# Editing a nanobody against an Alcaligenaceae DUF1902 protein

Target, a DUF1902 domain-containing protein: MYRVGLPFWKQVARAGLRVSFRVDVSYDKEAQVYLATSPDLKGFIVEAASMDELAREANEVVCMLMETKLHSSKAKAEPIYHHIGAAVASA

Starting nanobody: QVQLQESGGGLVQAGGSLRLSCAVSGIDSSSASMYWYRQAPGKQRELVAIIGKYHYKDYADSAKGRFTISRDNTKNTVYLQMDNLKPEDTAVYYCNAVYRGSNYWGQGTQVTVSS

Structure prediction before any mutation:
């Protein structure tokens, strides 16, 4: 898949081809929420209490951003998730 | 139905402050992810700040340290406090709500920062 932010990515997406974007996921222990941001898609910020909710909210935010950036409600972009800063507990 | 109405924009000198308001009707603002966007002439609309359903807050790099997003549930209103304003902050500011698979936009409020 062609990555958001590469040359002509908007034209690729407007042509109906699927594009991808990286998503960095961390967990905020104080607020008890997952946070998702993207180095590729500016304006992508999602807060959710579970990963299932995160995935649903991410889809809504992606659709909104594609509509505002491309003037297209049908452009498809796929998140590629990375978990960052996650604590790995041995106990 | 769901309506968002921005207010509080205006003309201000560099270094000054403004507080934008987004009055929400038709839903509880705490049930939606609430965003502030801005669009300067000739530029694409860009994210400024988010306040999530669980009160997480985040900001674009251009806004960090200067802008503060908040929510007052008793008034069903989301605020953007903008401090230390710069001419490059000049834009139309939009409130946006993401709720149940749809997004809703206000009309925008003009912020003009003069040197």
């Amino acid at each position: 898949m062609y990555r958001v932010g590469l040359p002509f990515w908007k034209q690729v997406a407007r042509a109906g081809l699927r594009v991808s974007f990286r998503v960095d996921v961390s967990y905020d222990k104080e607020a008890q929420v997952y946070l998702a941001t993207s180095p590729d898609l500016k304006g992508f910020i999602v807060e959710a209490a579970s990963m299932d909710e995160l995935a649903r909210e991410a889809n809504e935010v992606v659709c909104m951003l594609m509509e505002t950036k491309l003037h297209s409600s049908k452009a498809k972009a796929e998140p590629i998730y990375h978990h960052i800063g996650a604590a790995v507990a041995s106990a | 139905q769901v309506q968002l109405q921005e207010s509080g924009g205006g003309l201000v000198q560099a270094g000054g402050s403004l507080r934008l308001s987004c009055a929400v009707s038709g839903i509880d603002s705490s049930s939606a992810s609430m965003y502030w966007y801005r669009q300067a002439p000739g530029k694409q609309r860009e994210l400024v700040a988010i306040i999530g359903k669980y009160h997480y807050k985040d900001y674009a790099d251009s806004a960090k340290g200067r802008f503060t997003i908040s929510r007052d549930n008793t008034k069903n209103t989301v605020y953007l406090q903008m401090d230390n304003l710069k001419p490059e902050d000049t834009a139309v500011y939009y409130c946006n709500a993401v709720y149940r698979g749809s997004n809703y936009w206000g009309q925008g409020t003009q912020v003009t920062v003069s040197s």

The site spanned a helical face (Glu57, Glu60, Met64, Leu65), strand residues (Val33, Leu35, Glu47) and a loop (Gly43, Ile45). The nanobody met it with all three CDRs and some framework residues. Numbering is sequential along each chain, not by an antibody scheme. All structures and binding effects were computed, not measured.

## Lys53→Tyr

Taken alone, Lys53→Tyr was predicted to bind less tightly than the current lead, the starting nanobody. In CDR2, Lys53 had formed salt bridges with target Glu53 and Glu57 and a backbone hydrogen bond to Glu47. The mutant had no reliable pose, leaving charge loss as a plausible but unconfirmed cause.

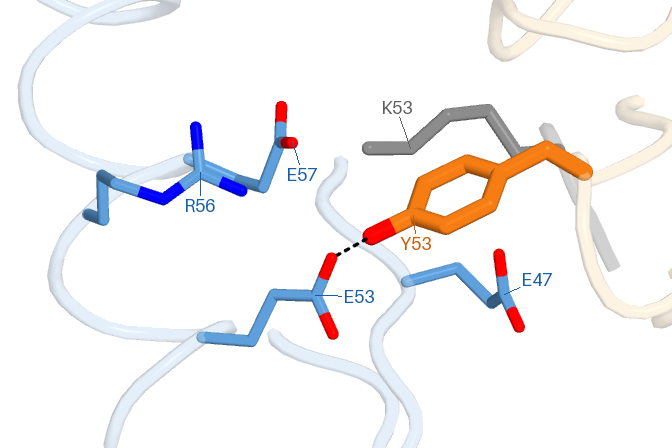
Lys53→Tyr near target Glu47, Glu53, Arg56 and Glu57, with the old side chain gray, the new one orange and target residues blue. These views use one predicted model apiece and draw its polar contacts as dashes; the text counts only contacts that most of the models share.

## Tyr54→Asn

The predicted call on Tyr54→Asn was reduced binding. This CDR2 tyrosine had packed against target Val33, Glu47 and Ala49 and hydrogen-bonded to Glu47 and Glu53. The mutant could not be placed confidently; asparagine was probably too small to cover that surface.

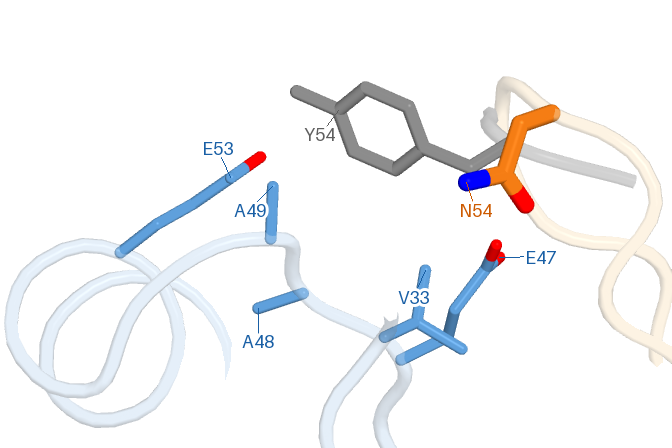
Tyr54→Asn, laid onto the earlier pose, with target Val33, Glu47, Ala48, Ala49 and Glu53.

## Val98→Leu

Against the current lead, Val98→Leu had the predicted advantage. In CDR3, valine had rested on target Glu60, whereas leucine also reached Glu57. Its extra length likely covered more of the glutamates' nonpolar stems. This mutant became the current lead.

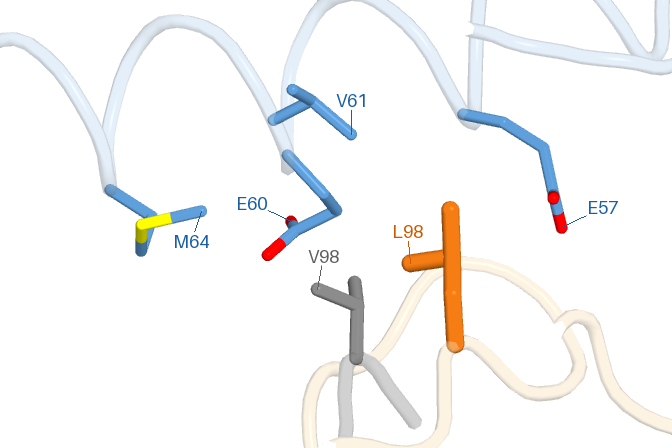
Val98→Leu with target Glu57, Glu60, Val61 and Met64.

## Lys53→Tyr on the Leu98 background

Here Lys53→Tyr lowered predicted binding again. Tyrosine kept the backbone bond to target Glu47, packed on Ala48 and hydrogen-bonded to Glu53 and the Ala49 backbone. Both salt bridges disappeared, however, as did binder Tyr56's packing on Glu47. Neutral contacts apparently could not replace the charge.

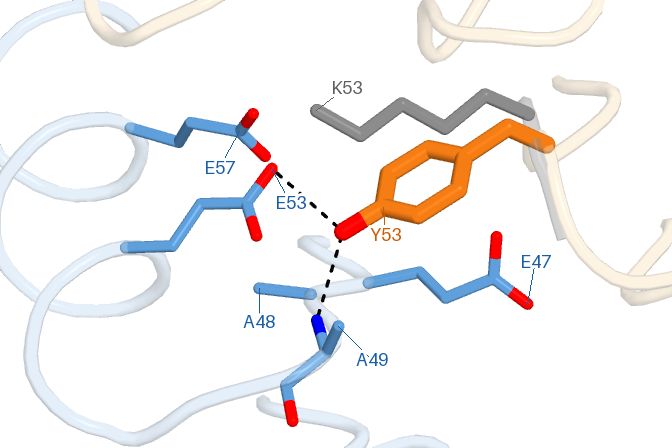
Lys53→Tyr with target Glu47, Ala48, Ala49, Glu53 and Glu57.

## Lys53→Thr

The expected effect of Lys53→Thr on affinity was strongly detrimental. No trustworthy pose emerged, but threonine lacks both the reach and the charge with which lysine had engaged target Glu53 and Glu57.

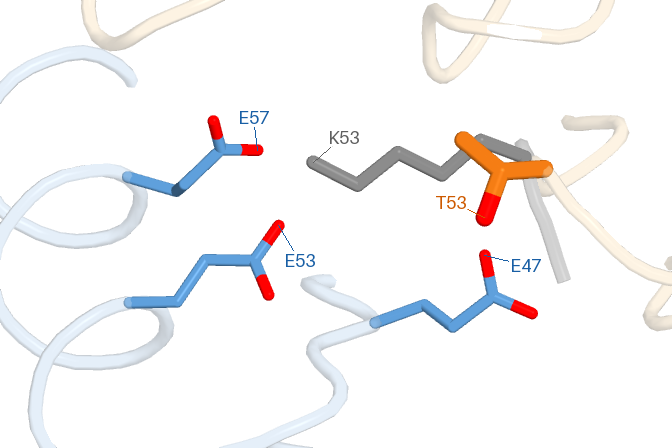
Lys53→Thr, laid onto the earlier pose, with target Glu47, Glu53 and Glu57.

## Asn103→Arg

Carrying Asn103→Arg, the binder was predicted to attach far less firmly. In the current lead, this CDR3 asparagine hydrogen-bonded to the backbone of target Glu60. Arginine may have been too bulky so near the helix, though the mutant's pose was too uncertain to tell.

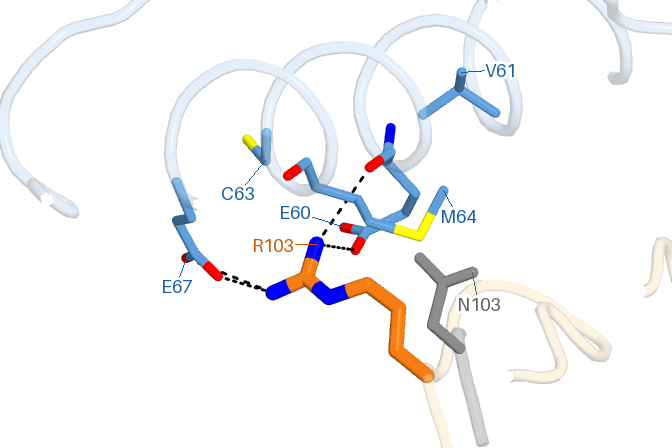
Asn103→Arg with target Glu60, Val61, Cys63, Met64 and Glu67.

## Lys53→His

On its own, Lys53→His was computed to bind less tightly than the current lead. Histidine kept the backbone bond to target Glu47 and hydrogen-bonded to Glu53, while binder Asn103 gained a hydrogen bond to Glu60. Shorter than lysine and mostly neutral, histidine made neither salt bridge, which probably outweighed those contacts.

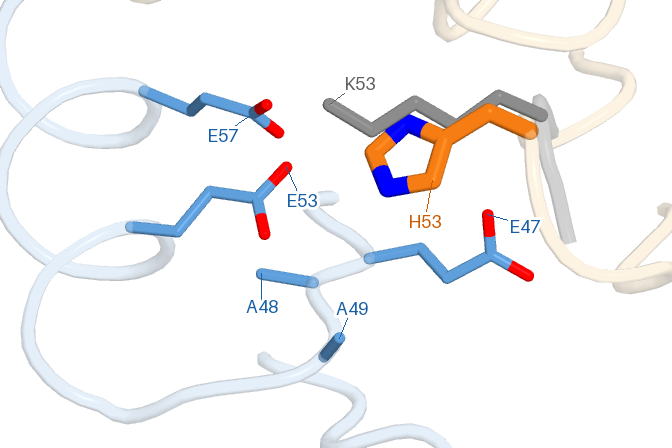
Lys53→His with target Glu47, Ala48, Ala49, Glu53 and Glu57.

## Lys53→Asn

For Lys53→Asn, the prediction was weaker binding. The mutant's placement was uncertain, but the result fitted the idea that polarity alone could not replace a cation beside target Glu53 and Glu57.

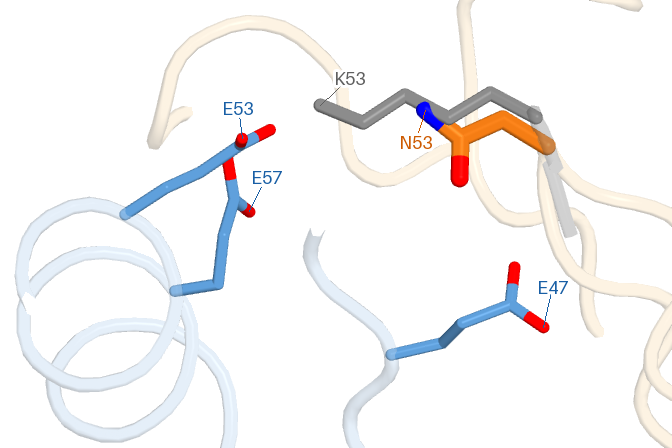
Lys53→Asn with target Glu47, Glu53 and Glu57.

## Tyr54→Phe

Between Tyr54→Phe and the current lead, predicted binding favored the lead. Phenylalanine still packed on target Val33 and Glu47, but lost the Ala48 and Ala49 contacts and the hydrogen bonds to Glu47 and Glu53. Binder Asp58 also left target Ile45. The hydroxyl may have helped seat the ring and its loop.

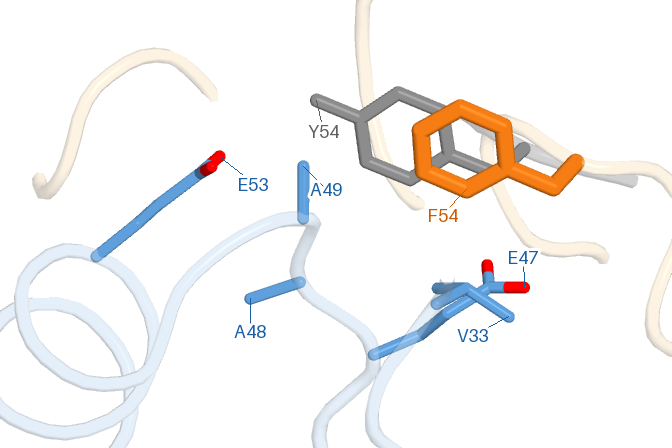
Tyr54→Phe with target Val33, Glu47, Ala48, Ala49 and Glu53.

## Lys53→Leu

Here Lys53→Leu sharply lowered modelled binding. There was no dependable pose to inspect. Leucine offers neither charge nor side-chain hydrogen bonds, presumably a poor match for the target glutamates that lysine had paired with.

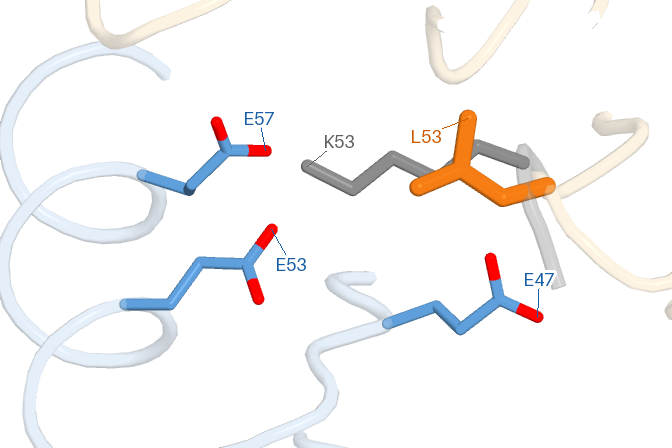
Lys53→Leu, laid onto the earlier pose, with target Glu47, Glu53 and Glu57.

## Ser33→Tyr

The predicted effect of Ser33→Tyr on affinity was strongly beneficial. In the current lead, this CDR1 serine only grazed target Glu47. Tyrosine packed on Val46 and Val61 and hydrogen-bonded to Glu57 and the Glu47 backbone, apparently filling space between strand and helix with a ring that could also satisfy polar partners.

Elsewhere, binder Tyr56 gained a hydrogen bond to target Asp28, and binder Asp61 a salt bridge with target Lys42, while Lys53 lost its bridge to target Glu53. The mutant became the current lead.

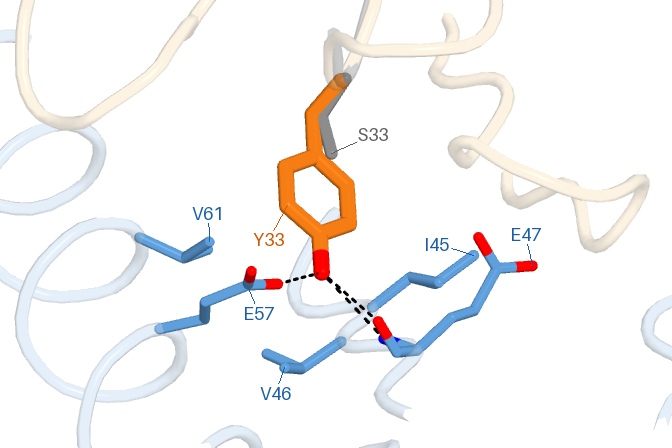
Ser33→Tyr, with the old binder laid onto the new pose, near target Ile45, Val46, Glu47, Glu57 and Val61.

## Asp58→Tyr

With Asp58→Tyr, the binder was expected to attach about as firmly as before. In CDR2, aspartate had packed on target Ile45, and tyrosine added Lys42 and Gly43. Binder Lys53 regained its bridge to target Glu53, but binder Ile50 lost contact with Ile45. These changes may have cancelled, and Asp58 stayed.

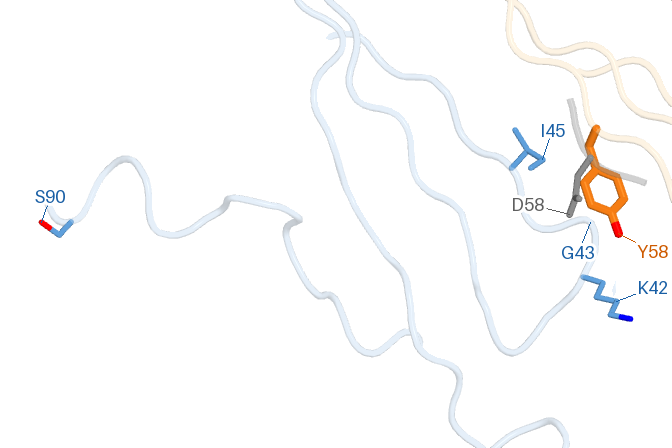
Asp58→Tyr with target Lys42, Gly43, Ile45 and Ser90.

## Tyr56→His

Taken alone, Tyr56→His was predicted to bind more tightly than the current lead. In CDR2, histidine retained tyrosine's packing on target Asp28, Leu35, Ile45 and Glu47, its hydrogen bond to Asp28 and its backbone bond to Glu47. It gave up Ala89 but added another hydrogen bond to Glu47, and binder Tyr54 reached target Ala31. A compact ring with two nitrogens seemed to suit the two flanking acids. This mutant became the current lead.

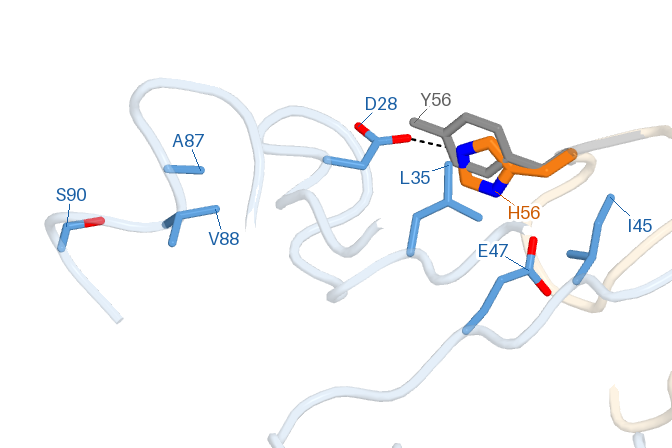
Tyr56→His with target Asp28, Leu35, Ile45, Glu47, Ala87, Val88 and Ser90.

## His55→Asp

The computed verdict on His55→Asp was essentially unchanged binding. Both residues merely brushed target Glu47, suggesting that this CDR2 position contributed little. Framework Tyr37 gained a hydrogen bond to target Thr68 without evident benefit, and His55 stayed.

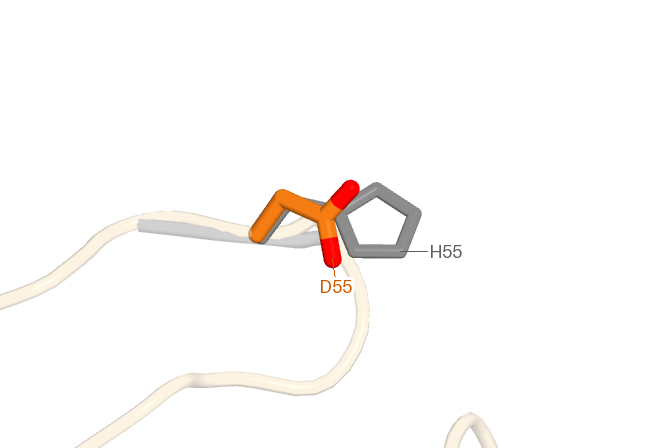
His55→Asp, with no target residue close enough to be drawn.

## Gly52→Val

Set against Gly52→Val, the current lead held the predicted advantage. The CDR2 glycine had scarcely contacted target Glu47, while valine packed on Ile45 and Glu47. However, binder Lys53 and His56 lost their backbone bonds to Glu47, and Tyr54 its packing there. The added side chain probably disturbed the loop's close fit.

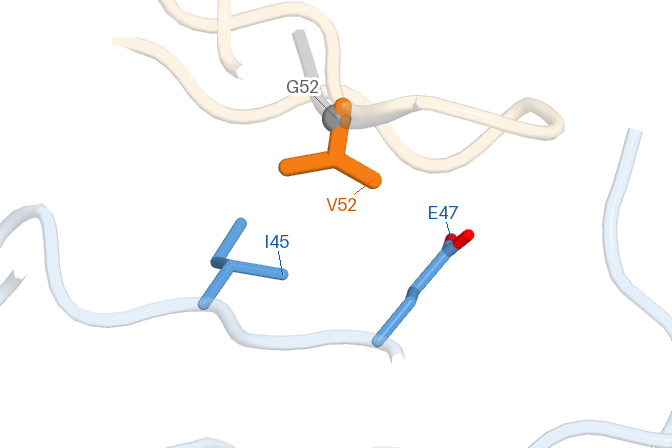
Gly52→Val with target Ile45 and Glu47.

## Gly52→Arg

Here Gly52→Arg greatly lowered predicted binding. Arginine lay against target Glu47 without forming a salt bridge, and binder His56 lost its packing on target Asp28. Crowding was again plausible, though these contact changes did not explain the size of the drop.

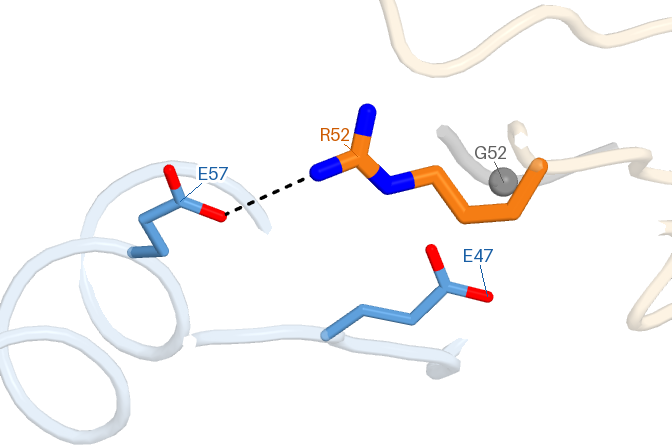
Gly52→Arg with target Glu47 and Glu57.

## What this target wants from a binder

The best design carried Ser33→Tyr, Tyr56→His and Val98→Leu. It was predicted to bind far better than the starting nanobody, with a confidently modelled interface.

Final nanobody: QVQLQESGGGLVQAGGSLRLSCAVSGIDSSSAYMYWYRQAPGKQRELVAIIGKYHHKDYADSAKGRFTISRDNTKNTVYLQMDNLKPEDTAVYYCNALYRGSNYWGQGTQVTVSS

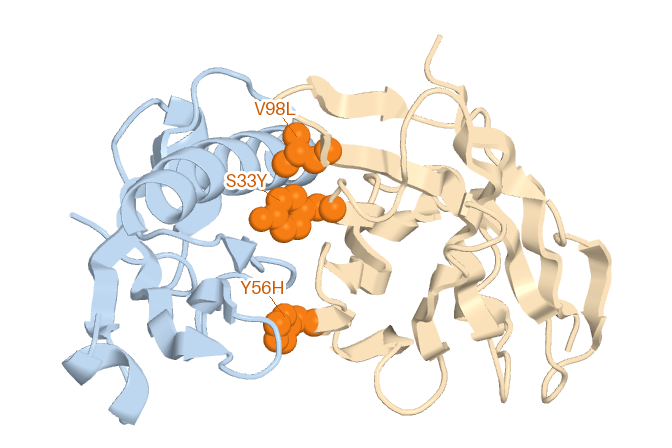
The final complex, with the target pale blue, the binder pale orange and side chains that differ from the start as orange spheres.

The predictions favored a CDR2 held close to target Glu47 by backbone hydrogen bonds from binder positions 53, 54 and 56. Position 53 preferred lysine, whose salt bridge to target Glu57 persisted in the final design. Position 54 preferred tyrosine over target Ala31 and Val33, and position 56 a compact polar ring, histidine, between target Asp28 and Glu47.

Beyond CDR2, they favored tyrosine at binder position 33, packing on target Val46 and Val61 while hydrogen-bonding to Glu47 and Glu57. They also favored the longer aliphatic leucine at 98, which ended up against target Glu60 and Val61. Binder positions 55 and 58 each tolerated the one replacement tried.

The predictions argued against removing the charge of binder Lys53, trimming Tyr54 or adding a side chain at Gly52. Arginine was strongly disfavored at both 52 and 103, so on this acidic site positive charge appeared to help only where it fitted and could pair with a carboxylate.